Fitting a nanobody to a peptidyl-prolyl isomerase

How does a binder cover a surface where aromatic rings, charged groups and exposed backbone lie side by side? Burying nonpolar surface generally pays, but each polar group that is covered loses its water and needs a partner in exchange. That is the problem posed by this site, a patch of strands and loops on a peptidyl-prolyl cis-trans isomerase from Gammaproteobacteria. All the structures here are computed, so read every effect on binding as a prediction and not a measurement.

The target sequence: MIRFETSHGAFVVELFPKEAPITVENFQRYVDDGHFDGTIFHRIVPGFVIQGGGFTADFVNKRTRAPISNEAQNGLKNLRGTLSMARTSDINSATSQFFVNLADNAFLDHGPRDFGYAVFGRSPYGC

The starting nanobody: DVQLQASGGGSVQAGGSLRLSCVASQNLSSMNAVGWYRQVPGSQRERVALIYGDRIKYAGSVEGRFTISRDNAKNSIYLQMNNLKPEDSAVYYCRAIVDHEYWGQGTQVTVSS

Co-folded model of the target and the binder:
Amino acid sequence: MIRFETSHGAFVVELFPKEAPITVENFQRYVDDGHFDGTIFHRIVPGFVIQGGGFTADFVNKRTRAPISNEAQNGLKNLRGTLSMARTSDINSATSQFFVNLADNAFLDHGPRDFGYAVFGRSPYGC
Amino acid sequence: DVQLQASGGGSVQAGGSLRLSCVASQNLSSMNAVGWYRQVPGSQRERVALIYGDRIKYAGSVEGRFTISRDNAKNSIYLQMNNLKPEDSAVYYCRAIVDHEYWGQGTQVTVSS
Repeated sequence: MIRFETSHGAFVVELFPKEAPITVENFQRYVDDGHFDGTIFHRIVPGFVIQGGGFTADFVNKRTRAPISNEAQNGLKNLRGTLSMARTSDINSATSQFFVNLADNAFLDHGPRDFGYAVFGRSPYGC
Repeated sequence: DVQLQASGGGSVQAGGSLRLSCVASQNLSSMNAVGWYRQVPGSQRERVALIYGDRIKYAGSVEGRFTISRDNAKNSIYLQMNNLKPEDSAVYYCRAIVDHEYWGQGTQVTVSS
């Protein structure tokens, strides 16, 4: 369980370091740096995801570390309440942005048609 | 991915007007923020105008002279620039934020005294 601050308040999440060791270490470093302070959920798609961790309320892009390898092959599914890394079309482009699944989003899972999005945690008490 | 195509730049004398356009490859209604930025060679890009939600912000140096707008039916973002000054000369870039930020290729504005 870790707690971090955003412009929308504090969030508490359970991380999955066994399944997503690179992703969890990366996320923990951003948390320890206070990176998410002042960030917003800049993309809200009802029934799908909420996405944040990259922009302030003034839409200033927060400086990030180098991108990480995608751990979407870890066997975890993009189920409602899970956290996954946002990325560009480059599967190894994730840095600090993440999303919370608002539904079971099986099409985001690793498979033959899409490499998928790496699940690395969940919110046990609602987001 | 979103592709943005900026146009409408050109040369104009001080006091003149120009209207910049930026056409998006995707529906603008899904965009959480849209804006115009400018860059003089050797400097970082600076924000000129931003629309986010129902709010608009302008740089202090352009407030009252520039107007940002969007036309969702045409997937277009506009910057109306009135009473142009030589210090407004720059490459102007449109920006859109959906999942990530996206930039247009830029359009040159040159204002002569």

Numbering runs sequentially along each chain and follows no antibody scheme. The site includes the target's H42, R43 and Q51 on strands, with F55, D58, F59, N61, A86 through S89 and Q97 on loops. The nanobody meets it mainly through its three variable loops, CDR1, CDR2 and CDR3. Each round mutates the best design so far, called the parent sequence, and is judged against it.

1. What happens when I97M trades a branched side chain in CDR3 for a straight one? Computed binding goes down sharply. In the parent sequence, the binder's I97 rests against two target rings, F55 and F59, whereas the methionine variant has no reliable pose. Both residues are hydrophobic, so the difference may lie in shape: isoleucine is compact and restricted, while methionine is longer and has more flexibility to lose on binding. Isoleucine stays.

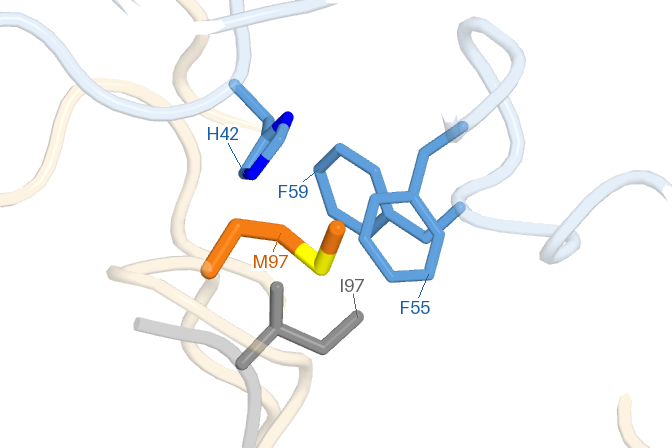
I97M beside the target's H42, F55 and F59, with the old side chain in gray, the new one in orange and target residues in blue. Each close-up shows one of several predicted models, with close polar atoms joined by dashes; only those that persist from model to model count as bonds in the text.

2. How does H100F, which swaps one CDR3 ring for another, affect the complex? Predicted affinity rises by a large margin. The histidine lies against the target's R87 and makes a hydrogen bond to its backbone. Phenylalanine gives up that bond but touches A86, R87, T88 and Q97. The likely lesson is that a broad nonpolar fit is worth more here than one polar link. This variant becomes the parent sequence.

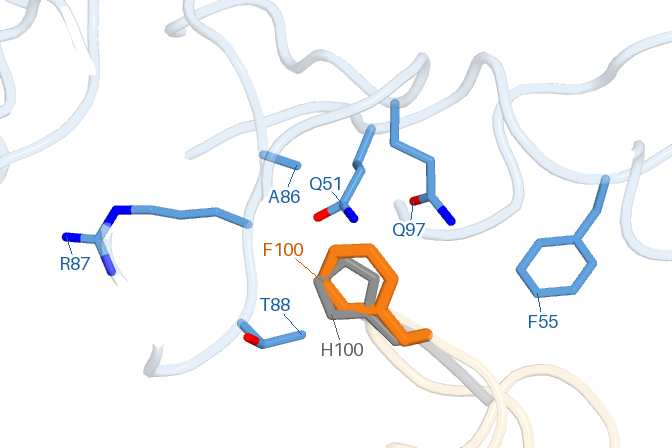
H100F with the target's Q51, F55, A86, R87, T88 and Q97.

3. What comes of replacing two CDR3 acids at once, with D99N and E101F? The pair is computed to be strongly unfavorable. The binder's D99 uses its backbone to hydrogen bond with the target's H42 and Q51, while E101 lies against F55 and N61 and hydrogen bonds to the latter. With both changed, the nanobody finds no dependable placement. Two negative charges are gone, and phenylalanine cannot supply the bond to N61, but this round cannot divide the blame. Neither mutation is kept.

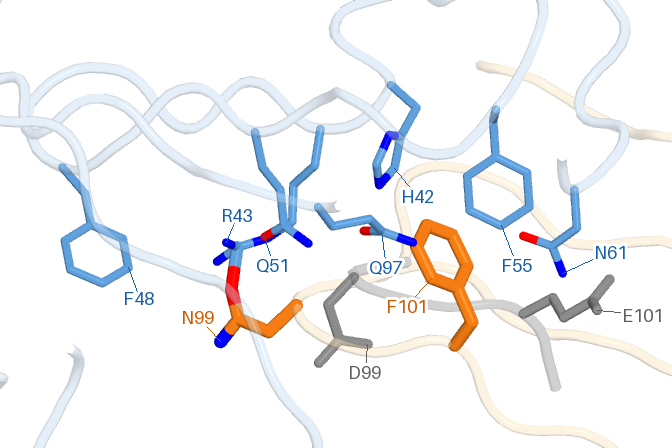
D99N and E101F near the target's H42, R43, Q51, F55 and N61.

4. What does V98L do by adding a carbon to a CDR3 side chain? Predicted affinity is essentially unchanged. Valine only grazes the target's H42 and R43, and leucine does the same. A hydrophobic group helps when it is buried against something, and this one apparently finds nothing more to cover. The parent sequence keeps its valine.

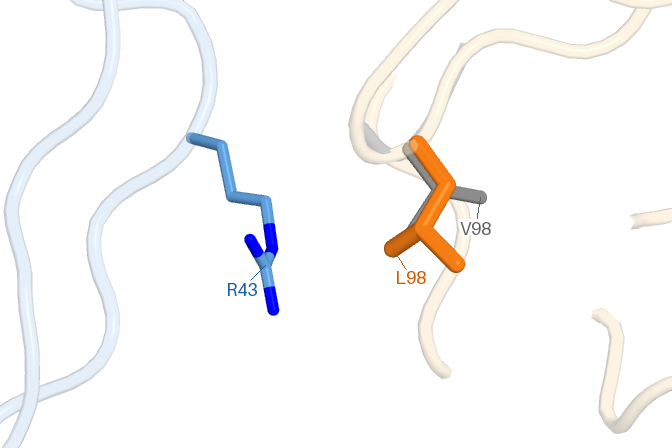
V98L next to the target's R43.

5. How does E101M fare, with an uncharged chain of similar length in place of the CDR3 glutamate? Predicted affinity falls steeply. Glutamate both leans on the target's F55 and hydrogen bonds to N61, and with methionine the complex cannot be modeled with confidence. Methionine could in principle offer the nonpolar contact, but it has no carboxylate to accept a bond from the asparagine amide. Since this mutation stands alone, it suggests that the polar tip matters. E101 remains.

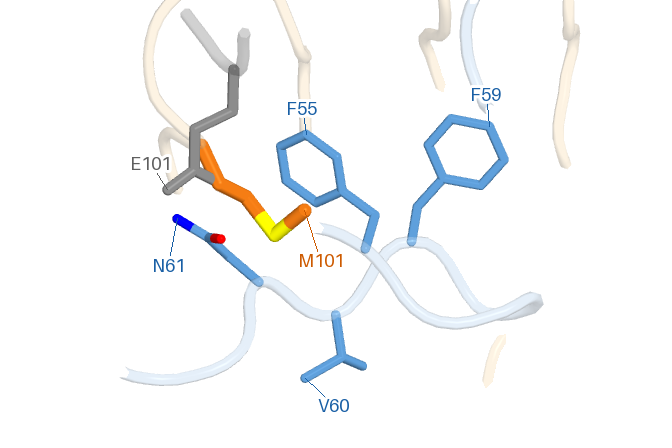
E101M with the target's F55, F59, V60 and N61.

6. What about V98Q, which puts a polar amide in the middle of CDR3? Computed binding holds about level. Like valine, glutamine merely brushes the target's H42 and R43, and its amide picks up no hydrogen bond. A larger nonpolar residue and a larger polar one have now given the same answer, so this side chain probably contributes little to the interface. The parent sequence is unchanged.

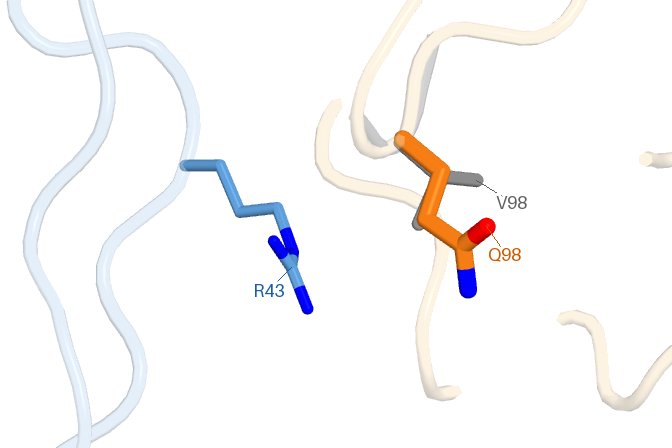
V98Q next to the target's R43.

7. How does the site respond to F100R, a positive charge in place of the CDR3 ring? Computed binding goes down. Of the four target residues that phenylalanine touches, A86, R87, T88 and Q97, arginine retains only T88. The binder's I97 gains a contact with the target's H42, which does not make up the difference. A flexible chain probably fills this space less well than a flat ring, and its charge may be unwelcome near R87. Phenylalanine is retained.

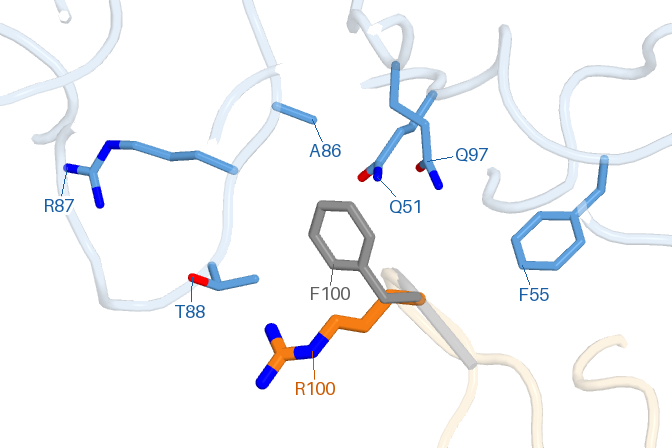
F100R among the target's Q51, F55, A86, R87, T88 and Q97.

8. What follows from L50F, an aromatic replacement in CDR2? This mutation is computed to be favorable. Leucine and phenylalanine both sit against the target's F59, so the partner is the same, but a ring may offer it a broader face. Elsewhere, the binder's R55 gains a salt bridge with the target's D58. Either effect could contribute to the gain. L50F joins H100F in the parent sequence.

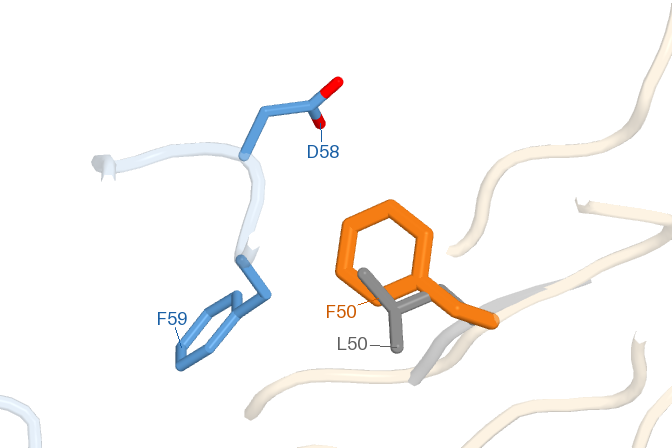
L50F beside the target's D58 and F59.

9. Where do I97W and D99N, made together in CDR3, take the design? Computed binding goes down a long way. In the current parent sequence, I97 nestles against the target's H42, F55 and F59, while D99 touches R43 and bonds through its backbone to H42 and Q51. The variant has no trustworthy pose. Tryptophan may be too bulky for the isoleucine's space, and asparagine removes a negative charge near an arginine, but neither effect is isolated. Both mutations are dropped.

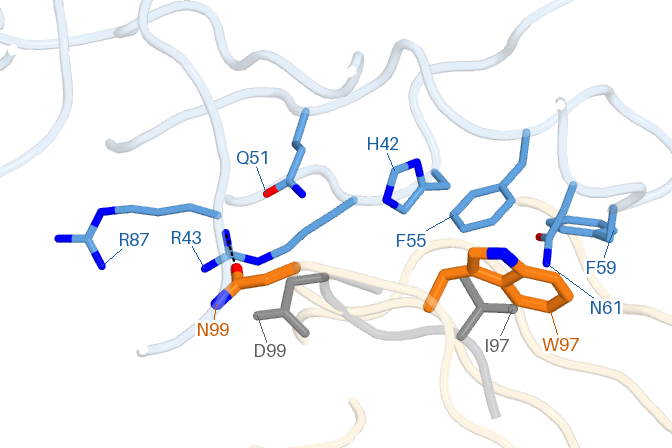
I97W and D99N with the target's H42, R43, Q51, F55 and F59.

10. What is the effect of changing two CDR3 neighbors, with V98T and D99F? Predicted affinity falls heavily. The binder's V98 has only a glancing contact with the target's H42 and R43, whereas D99 supplies the backbone bonds to H42 and Q51. No convincing arrangement emerges for the variant. Given the earlier tolerance at position 98, D99F is the likelier cause, perhaps because a bulky ring disturbs the loop's approach. That remains an inference, since D99 is not changed alone. The parent sequence stands.

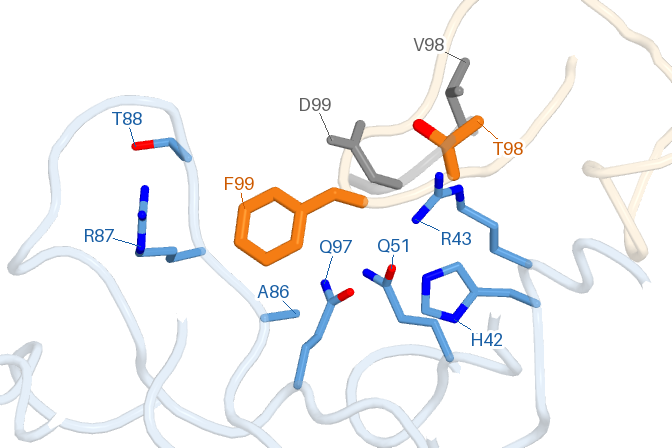
V98T and D99F near the target's H42, R43, Q51 and R87.

11. What does Y52V do by putting a small branched residue in CDR2? The change is computed to be unfavorable. Valine still reaches the target's F59, as tyrosine does, but presumably covers less of it. The binder's N32 gains a hydrogen bond to the backbone of the target's H42, while the salt bridge from the binder's R55 to D58 disappears. Keeping a contact, then, need not mean keeping its value. Tyrosine stays.

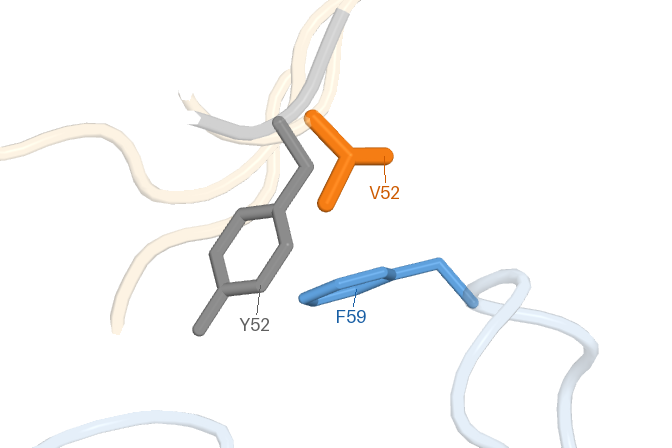
Y52V against the target's F59.

12. How does a polar ring perform in CDR3 when the mutation is E101H? Computed binding goes down markedly. The glutamate touches the target's F55 and hydrogen bonds to N61, while the histidine variant yields no credible pose. Histidine can form hydrogen bonds, so polarity alone seems insufficient. Taken with the methionine result, this points to a need for glutamate's charge, its reach or both. The parent sequence keeps E101.

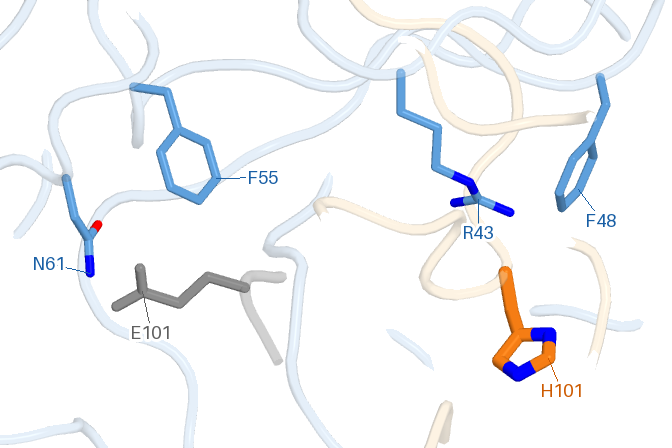
E101H overlaid on the parent's pose, with the target's R43, F48, F55 and N61.

13. What happens with A33G in CDR1 combined with R55L in CDR2? Predicted affinity falls. The binder's A33 sets its methyl group against the target's F59, and the binder's R55 forms a salt bridge with D58 and a hydrogen bond to the backbone of A57. Neither replacement maintains a contact with the target. Glycine has no methyl to offer and leucine no charge or side-chain donor, so either loss could account for the result. The pair is set aside.

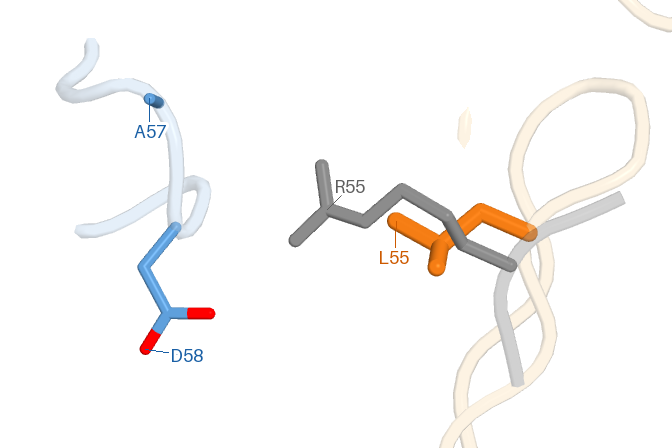
R55L beside the target's A57 and D58.

14. What difference does a single hydroxyl make, added to the CDR3 ring by F100Y? Computed binding goes down. Tyrosine preserves the contacts with the target's A86, R87, T88 and Q97 and even adds hydrogen bonds to the backbone of A86 and R87, so the contacts alone do not explain the outcome. One possibility is that stripping water from the hydroxyl costs more than the new bonds repay. That would fit phenylalanine's predicted advantage over histidine and arginine too. F100 remains.

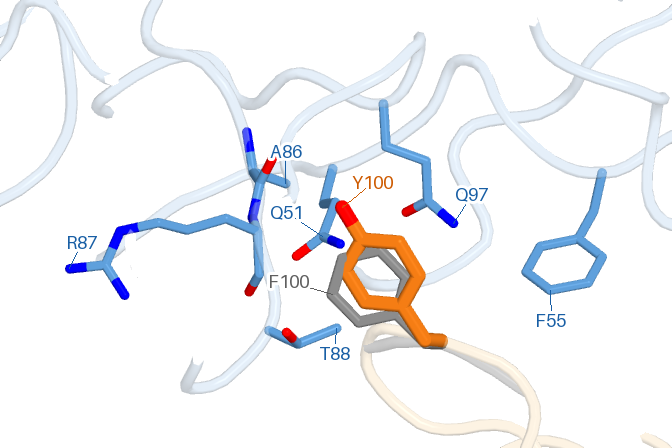
F100Y among the target's Q51, F55, A86, R87, T88 and Q97.

15. How do two branched hydrophobic residues work out, from A33V in CDR1 and R95I in CDR3? Together they are computed to be highly unfavorable. Valine keeps alanine's contact with the target's F59, but isoleucine loses the hydrogen bond that R95 makes to the F59 backbone and finds no lasting contact of its own. The binder's R55 also loses its salt bridge to D58, although the binder's D1 gains bonds to the target's S89 and its backbone. Losing the R95 bond is a plausible cause, but crowding by valine cannot be excluded. Neither mutation carries forward.

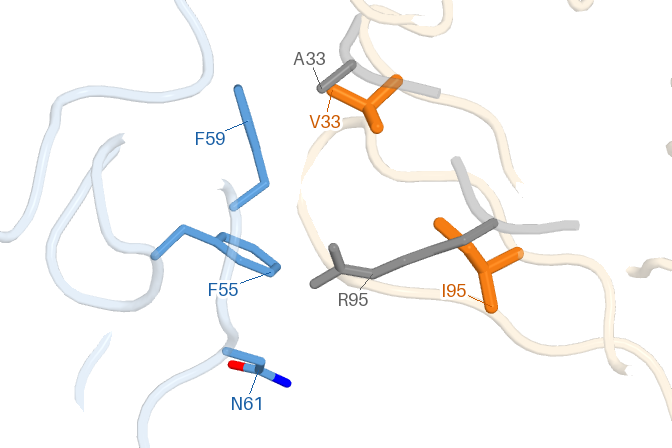
A33V and R95I with the target's F55, F59 and N61.

16. What results from pairing N32V in CDR1 with V98S in CDR3? Predicted affinity rises. In the parent sequence, N32 has no persistent contact, whereas valine settles against the target's H42, R43 and F59. Position 98 goes from a faint touch to a hydrogen bond between its own backbone and H42, perhaps because a smaller side chain lets the loop approach more closely. The binder's D1 gains a bond to the target's S89, and the salt bridge from R55 to D58 is lost. The credit belongs to the pair, and both mutations are kept.

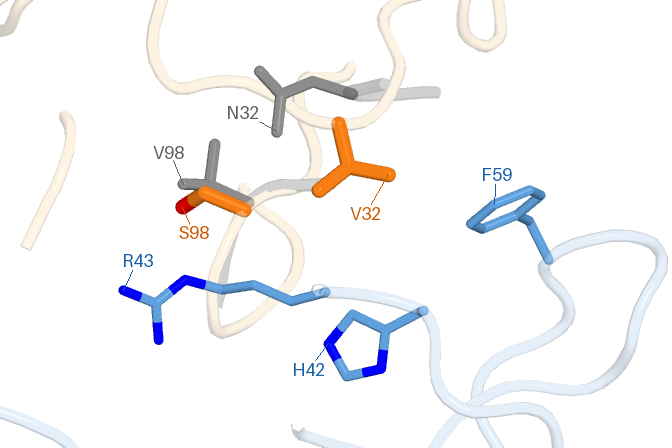
N32V and V98S with the target's H42, R43 and F59.

That last variant is the best design overall. It carries N32V, L50F, V98S and H100F, its interface is modeled with confidence, and its predicted affinity is far above that of the starting nanobody.

The final sequence: DVQLQASGGGSVQAGGSLRLSCVASQNLSSMVAVGWYRQVPGSQRERVAFIYGDRIKYAGSVEGRFTISRDNAKNSIYLQMNNLKPEDSAVYYCRAISDFEYWGQGTQVTVSS

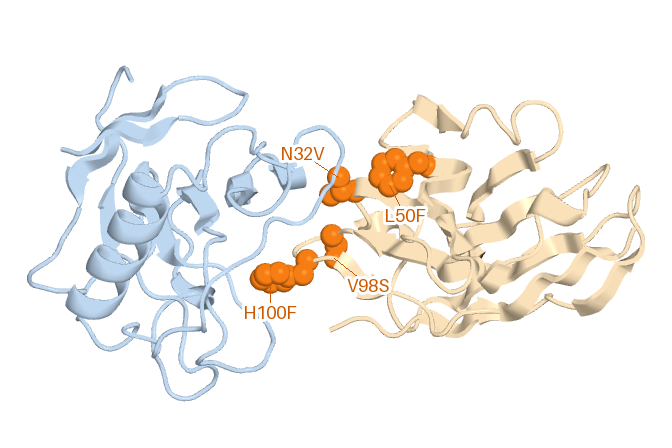
The whole final complex, with the target in pale blue, the binder in pale orange and the side chains that differ from the start as orange spheres.

So what does this target want from a binder? The predictions favor nonpolar cover around the target's F59, supplied by the binder's V32, A33, F50, Y52 and I97. Rings are preferred at binder positions 50 and 52, and a compact isoleucine at 97, where it also meets the target's F55. Against the target's A86, R87, T88 and Q97, the favored residue at position 100 is plain phenylalanine.

The predictions also favor keeping the polar anchors: E101 bonded to the target's N61, R95 to the backbone of F59, and the backbone of D99 to H42 and Q51. The evidence is direct for E101, while R95 and D99 change only alongside other residues. Position 98 tolerates some variety, with serine favored in company with V32, and the salt bridge to the target's D58 appears dispensable. The computed results argue against replacing E101, lengthening I97, shrinking Y52, or putting a polar or charged group at position 100, even one that adds hydrogen bonds.